# Fitting a nanobody to an ArsR family regulator

How does a binder grip a surface where oily side chains lie among acidic ones, and much of the backbone is loop? Covering nonpolar groups is usually favorable, but taking water away from a charge or holding a loop still has a cost. That is the problem posed by this site on an ArsR family transcriptional regulator from Halobacteria. All structures and outcomes here are computed predictions, and real binding may differ.

Target sequence: MSTTEPDAELDGDSKTDDRGDGGDEWDRESGLSELPPSAKLVYKVLEYEAPLTQEGIAAESRLCSRTVRYALGKLEEQDLISSRACLEDARQSKYQLVDPETP

Starting nanobody (VHH): EVQLLESGGGLVQPGGSLRLSCAASGRTSSIKLAGWFRQAPGKGREFVATIMVFGGRTYYGDSVKGRFTISRDNSKNTAYLQMNSLRAEDTAVYYCAAARSPRITLGIPGNWNYWGQGTQVTVSS

Structure prediction before any mutation:
Amino acid sequence: MSTTEPDAELDGDSKTDDRGDGGDEWDRESGLSELPPSAKLVYKVLEYEAPLTQEGIAAESRLCSRTVRYALGKLEEQDLISSRACLEDARQSKYQLVDPETP
Amino acid sequence: EVQLLESGGGLVQPGGSLRLSCAASGRTSSIKLAGWFRQAPGKGREFVATIMVFGGRTYYGDSVKGRFTISRDNSKNTAYLQMNSLRAEDTAVYYCAAARSPRITLGIPGNWNYWGQGTQVTVSS
């Protein structure tokens, strides 16, 4: 019974730093500026602590489960994370940042 | 739909420095990677450097690590390659490249979607 709404975090950043004009996306695409705050946090957690399950992300980020799922969805839309089935429990996934293959 | 234009090439002495620019125009919002390749005479295109548009992480070819730095200027839709400690073997045509997916093998030119026309860098005494 979670009525905690991840959408509140999206609405709550209206006065913060991301005041882009919307006209020149490439110029302001330093990456994370388009993401909601929860997705930026999850990205940073994965940068340092990956790979993690959703539960591991919730523990490290101190976000609730619903907010973590929302954040992961936003990161997946941008092709910034990947996942694989957990060896210990195939119903769970472990998440990590996408990296290109170096030569 | 995306046009890339390099500038900043030229003649420089060994040990010198040069900064290349790559200006992007068109539908640039789809670009996930910006990078540089180079092609010396008689050789294939060699990966030099890339920057992830999202997150800003950078990757370098082994021959240029520690000497070259890739960066972006968010306000100008432009990527830069700062080349320091230049050597004769850095002589090449340098190409800007861009990709729509971060899930590529960087060293394979065919994985890159857009290319500039190239700018000549010559390192000679």

Numbering runs sequentially along each chain and follows no antibody scheme. Residues belong to the nanobody unless marked as the target's. Each round is compared with the parent sequence, the best design so far.

## The CDR2 and CDR3 loops

Problem 1. In CDR2, F54 rests against target G31, L32, Q78 and L80. What does F54N do?

Solution. It is expected to hurt, and no reliable binding arrangement emerges. Small, polar asparagine probably cannot replace a ring against the target's leucines.

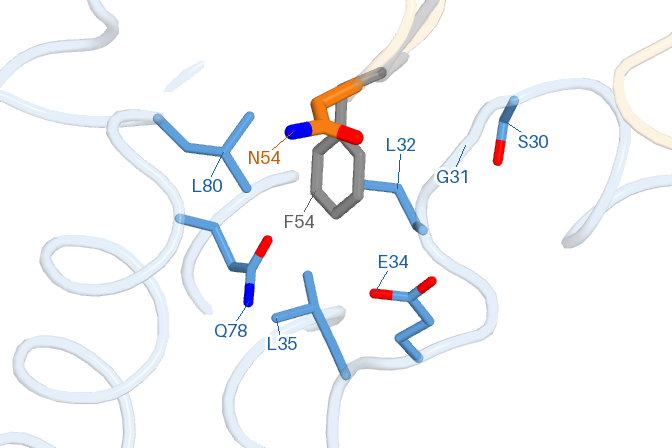
F54N near target L32, Q78 and L80, with the old side chain gray, the new one orange and target residues blue. These views use one predicted model apiece and draw its polar contacts as dashes; only those that persist from model to model count as bonds in the text.

Problem 2. M52, also in CDR2, only grazes target V98 and P100. How does M52F fare?

Solution. It comes out ahead in the prediction and joins the parent sequence. F52 sits against target P100, plausibly because a flat aromatic face suits a proline ring. K32 gains a hydrogen bond to the target's Q78 backbone and R57 to target Y43, while R103 stops packing against target D79.

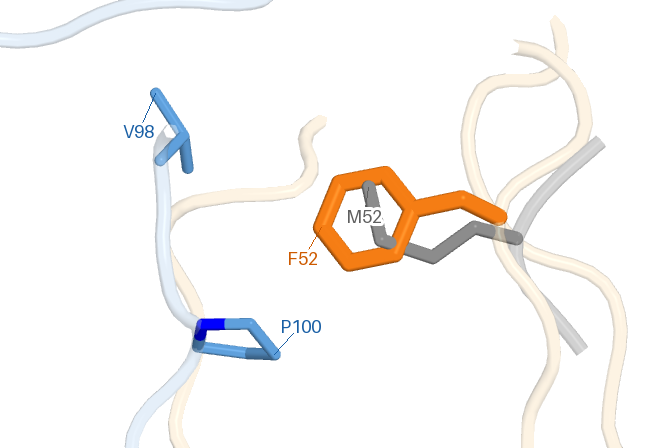
M52F beside target V98 and P100.

Problem 3. S101 in CDR3 lightly brushes target D79. What follows from S101G?

Solution. The swap is expected to hurt. Glycine keeps that faint contact, but the hydrogen bonds just gained by K32 and R57 disappear. Added loop flexibility may unsettle contacts elsewhere.

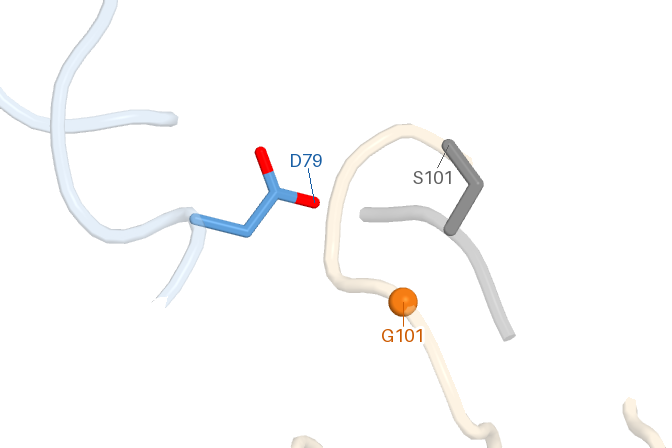
S101G beside target D79.

Problem 4. T105 in CDR3 lies against target E101 and hydrogen-bonds to it. What happens with T105D?

Solution. The design falls far behind in the prediction and cannot be placed confidently. Aspartate likely replaces a hydrogen-bond donor with a charge that repels the glutamate.

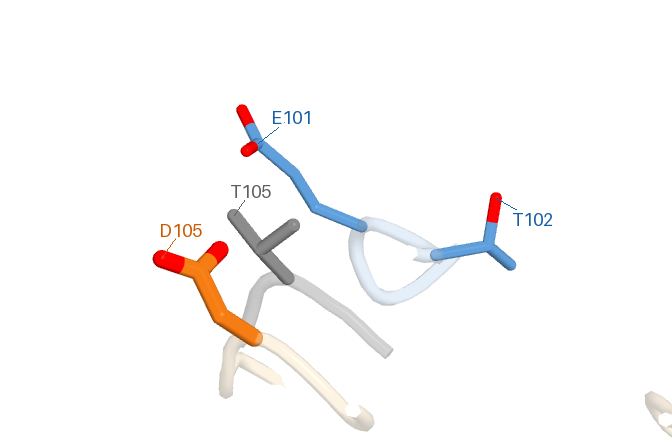
T105D near target E101 and T102.

Problem 5. Y59 in CDR2 hydrogen-bonds to target D99 and contacts target P100, while G107 in CDR3 skims target P103. What of Y59L+G107S?

Solution. The pair is expected to hurt badly, leaving no dependable complex. Losing tyrosine's ring and hydroxyl could matter, as could losing glycine's backbone freedom, but the effects cannot be separated.

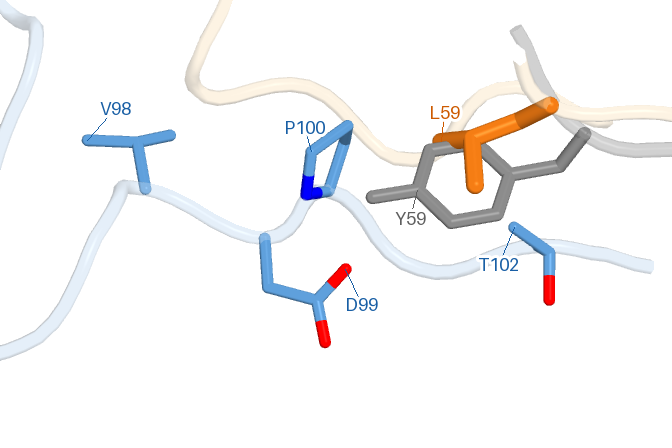
Y59L near target D99, P100 and T102.

Problem 6. P102 in CDR3 meets target D79 and V98. How does P102L compare?

Solution. It is expected to help and is carried forward. L102 keeps the contact with target V98 as the nanobody shifts. F54 reaches target L35 and Y43 while leaving target G31, and R57 meets target E47. Hydrogen bonds from G55 and R57 to the target backbone are lost. Replacing rigid proline may let the interface resettle while keeping this position nonpolar.

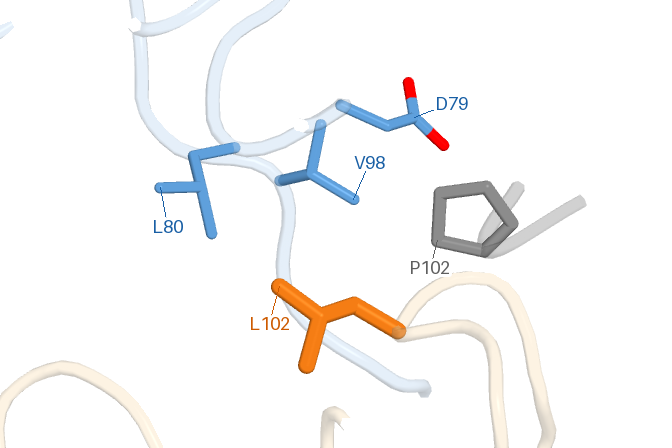
P102L beside target D79, L80 and V98.

## CDR1 and its neighboring loops

Problem 7. In CDR1, S30 has no lasting target contact, and I31 scarcely reaches the target's own S30. What does S30T+I31L change?

Solution. The prediction is about level, so the parent sequence stays. The nanobody shifts, with T30 still free and L31 just brushing target L32. These conservative swaps probably engage too little surface to matter.

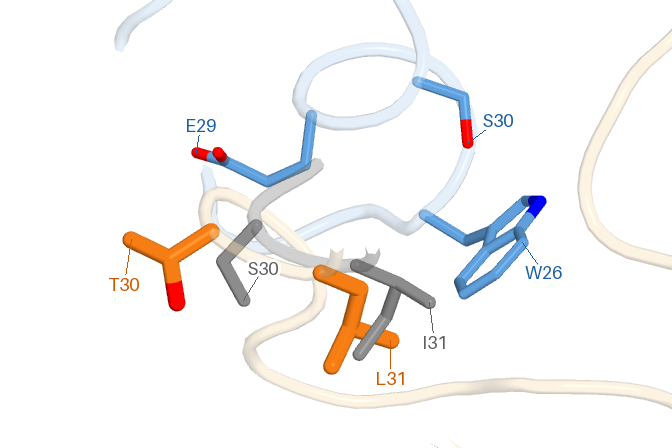
S30T+I31L near target W26, E29 and S30.

Problem 8. G26 in CDR1 has no steady partner on the target. What is the effect of G26R?

Solution. It comes out about even and is not kept. The nanobody moves, but arginine finds no steady partner either. Positive charge alone seems insufficient, even against an acidic target.

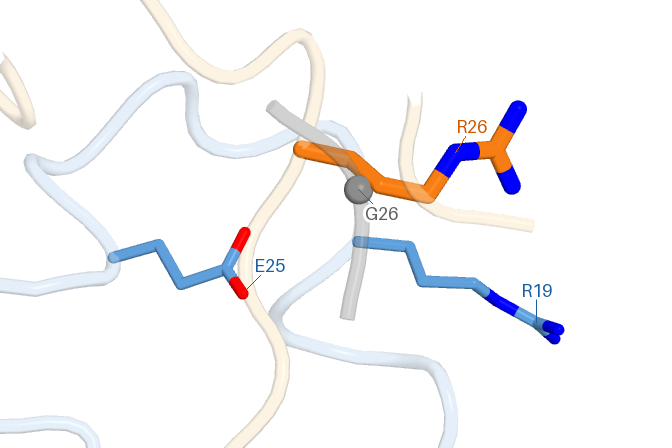
G26R with target R19 and E25, the old binder overlaid on the new pose.

Problem 9. F52 rests on target P100, and L102 on target V98. Where does F52H+L102A land?

Solution. Far behind in the prediction, with no trustworthy arrangement. Histidine is more polar and alanine smaller, so either swap or both may erode nonpolar contact.

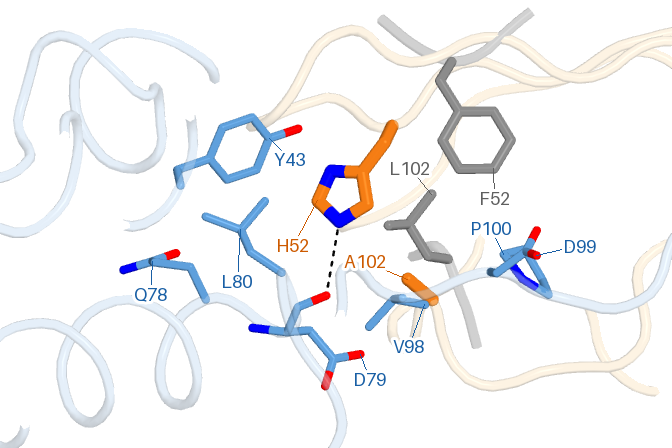
F52H+L102A near target L80, V98 and P100.

Problem 10. S30 lacks a steady contact, while F54 now touches target L32, L35, K40, Y43 and L80. What does S30R+F54L do?

Solution. The pair comes out ahead in the prediction and enters the parent sequence. R30 only grazes target E29 and S30, and L54 lies against target L35 and Y43. In the shifted complex, S29 forms a backbone hydrogen bond with target L32, V53 contacts that same leucine, and K32 leans on target Q78. A smaller residue at 54 may let its neighbors approach, and arginine may favor the acidic surroundings, but neither swap can be credited alone.

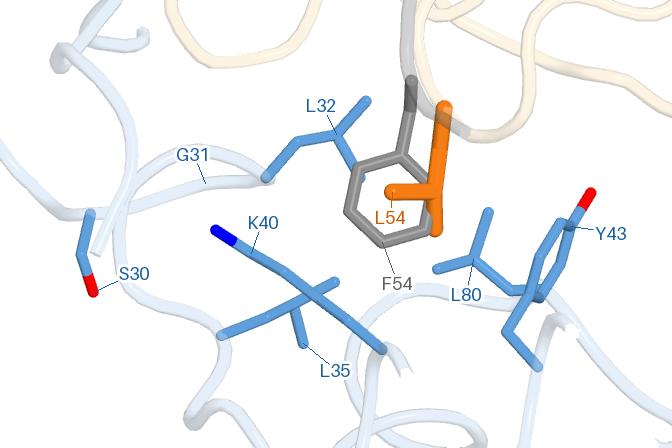
F54L among target L32, L35, Y43 and L80.

## Around the target's tail

Problem 11. L106 in CDR3 nestles against target P100, T102 and P103, and its backbone hydrogen-bonds with that of target E101. How does L106R fare?

Solution. It is expected to hurt greatly. Arginine keeps most of these contacts and adds a hydrogen bond to the target's P100 backbone, but loses target P103. The nanobody shifts, gaining some contacts while separating framework F47 from target P103, Y59 from target T102 and S29 from target L32. The proline-rich tail probably suits a nonpolar partner better.

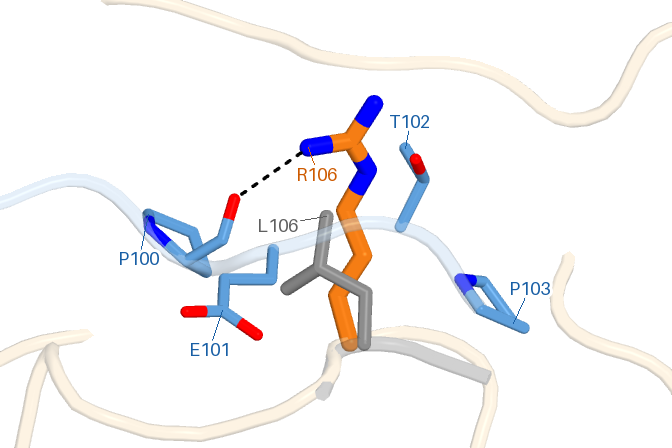
L106R along target P100 through P103.

Problem 12. Y59 now lies against target T102. What happens with Y59F?

Solution. The variant comes out behind in the prediction. The ring still meets target T102, but the nanobody moves and R57 loses its hydrogen bond to target Y43. The local contacts do not explain why the hydroxyl matters.

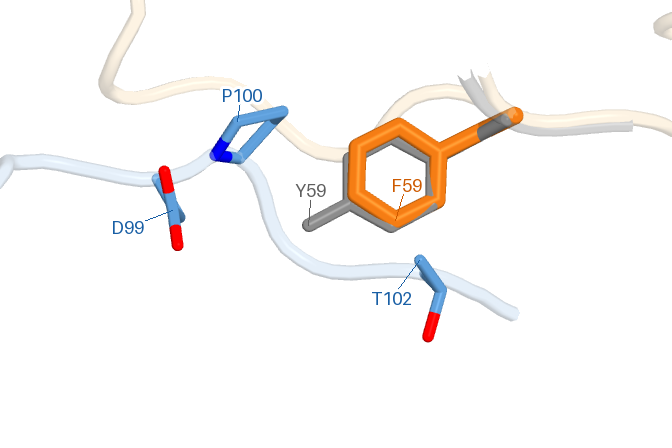
Y59F near target D99, P100 and T102.

Problem 13. R27 in CDR1 hardly meets target R28, while L106 contacts the target from P100 to P103. What follows from R27K+L106D?

Solution. Together they are expected to hurt severely, and the nanobody's placement becomes uncertain. Aspartate near target E101 is the likelier cause, consistent with arginine's poor showing at 106, though R27K is not tested alone.

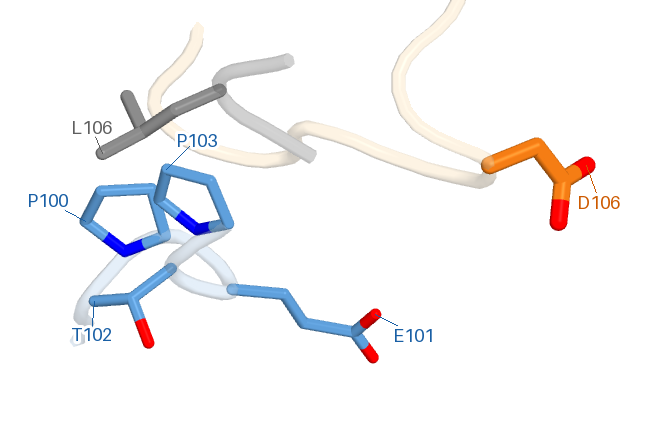
L106D with target P100 through P103, the variant overlaid on the earlier pose.

Problem 14. The ring of F52 covers target P100. What does F52R do?

Solution. It lands far behind in the prediction. In a shifted complex, R52 forms a salt bridge with target D99, touches target L97, and hydrogen-bonds to the target's Y43 and V98 backbone. Other hydrogen bonds appear too, but R57 loses its bond to target Y43 and its salt bridge to target E47, and K32 leaves target Q78. The new arginine may compete with R57 while giving up the ring's fit against proline.

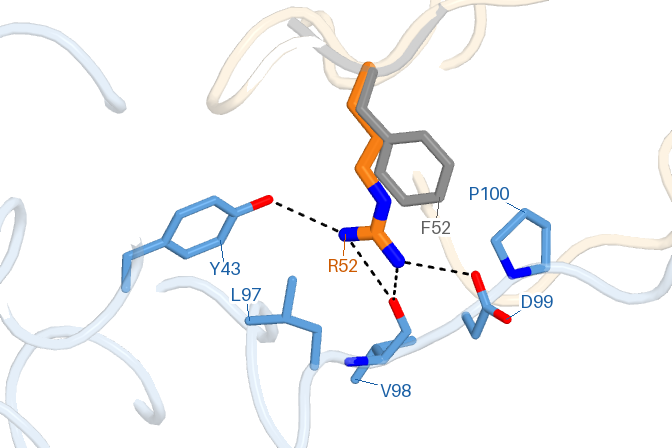
F52R with target Y43, D99 and P100, the old binder overlaid on the new pose.

Problem 15. Starting again from F52 against target P100, what about F52A?

Solution. This swap is expected to hurt. Alanine makes no lasting contact, and the nanobody slides. L54 and G55 pick up contacts, while S29 loses target L32 and K32 loses target Q78 and L80. The ring probably helps position the neighboring loops.

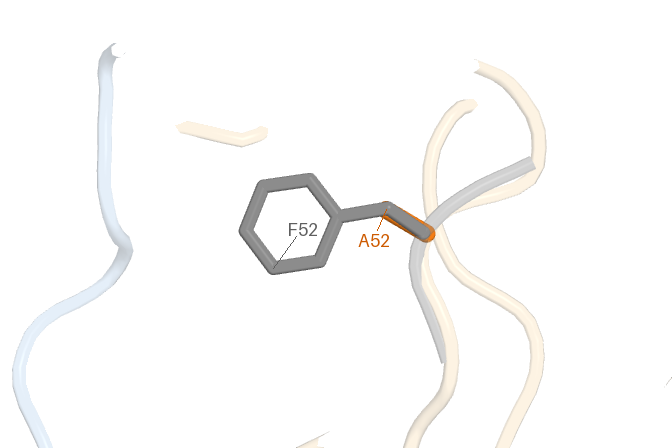
F52A, the old binder overlaid on the new pose, with no target residue close enough to draw.

## Along CDR3

Problem 16. R100 makes no sustained contact with the target. How does R100T compare?

Solution. The prediction is essentially unchanged, and the parent sequence stands. Despite a shift, threonine also stays unengaged, suggesting that this side chain contributes little.

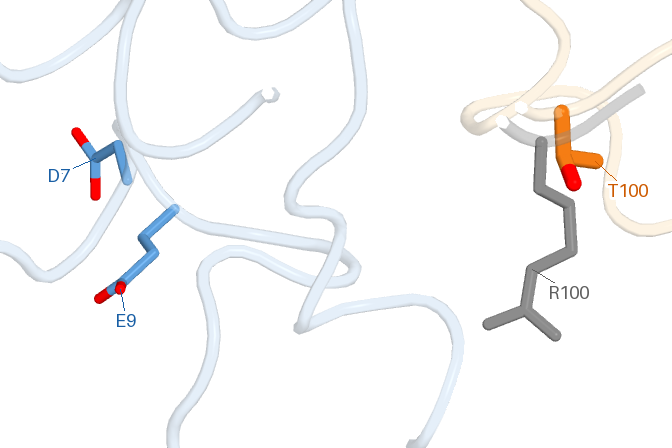
R100T with target D7 and E9.

Problem 17. I104 shares a backbone hydrogen bond with target E101. What is the effect of I104R?

Solution. It is expected to hurt substantially, with no confidently modelled complex. A backbone contact does not by itself explain this. Perhaps branched isoleucine supports the loop shape that presents the bond.

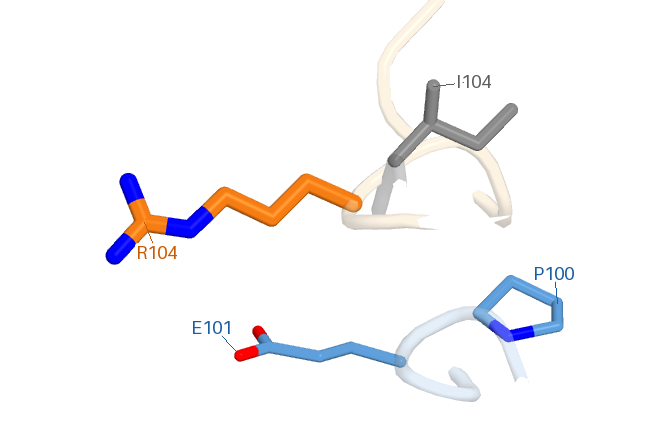
I104R with target P100 and E101, the variant overlaid on the earlier pose.

Problem 18. T105 still touches and hydrogen-bonds to target E101. What does T105P do?

Solution. It comes out far behind in the prediction, without a reliable placement. Proline has neither a hydroxyl nor a backbone NH, and it restricts the chain. Together with T105D, this suggests that threonine's hydrogen bonding matters.

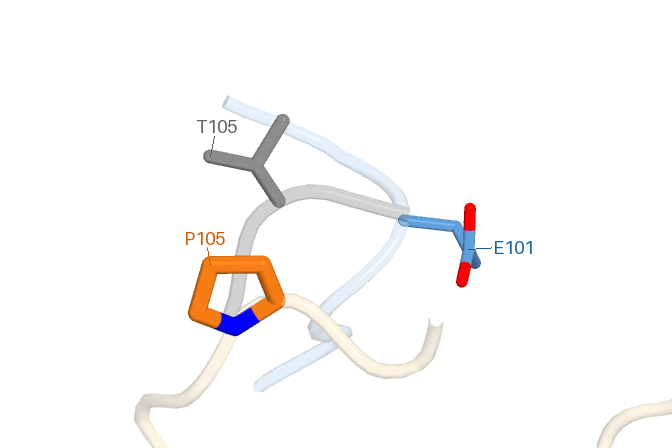
T105P beside target E101.

## The whole interface

The best design comes from round 10 and carries S30R+M52F+F54L+P102L. It stands far ahead of the start in the prediction, with a confidently modelled interface.

Final sequence: EVQLLESGGGLVQPGGSLRLSCAASGRTSRIKLAGWFRQAPGKGREFVATIFVLGGRTYYGDSVKGRFTISRDNSKNTAYLQMNSLRAEDTAVYYCAAARSLRITLGIPGNWNYWGQGTQVTVSS

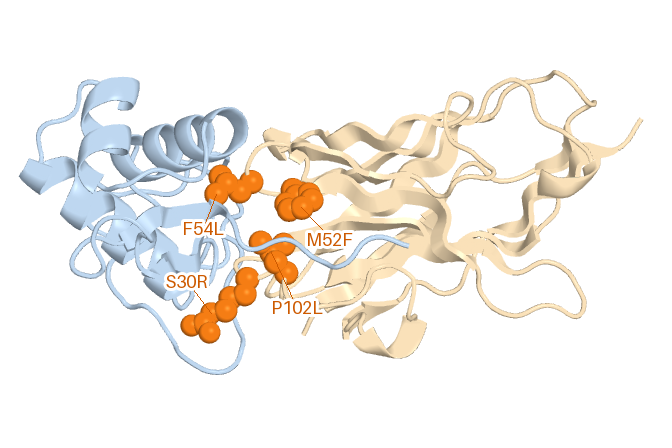
The final complex, with the target pale blue, the binder pale orange and side chains that differ from the start as orange spheres.

The predictions favor a binder that lies along the target's tail. I104 and L106 pair their backbones with target E101, T105 hydrogen-bonds to it, and L106 and F47 cover target P103. Alongside, the preferred choices are phenylalanine at 52 against target P100, tyrosine at 59 against target T102, and leucine at 102 against target L80 and V98.

Toward the target's L35 and Y43, the predictions favor a nonpolar side chain at 54, with leucine supported only in combination with R30. Charges sit where they have partners, R57 with target E47 and D99 and R103 with target D79, although neither is tested by a swap.

The models argue against charged side chains at 104 through 106, proline at 105, glycine at 101, asparagine at 54, and a small or charged residue at 52. Acidic as this target is, they favor keeping its prolines and leucines covered with nonpolar groups over trading that cover for more charge.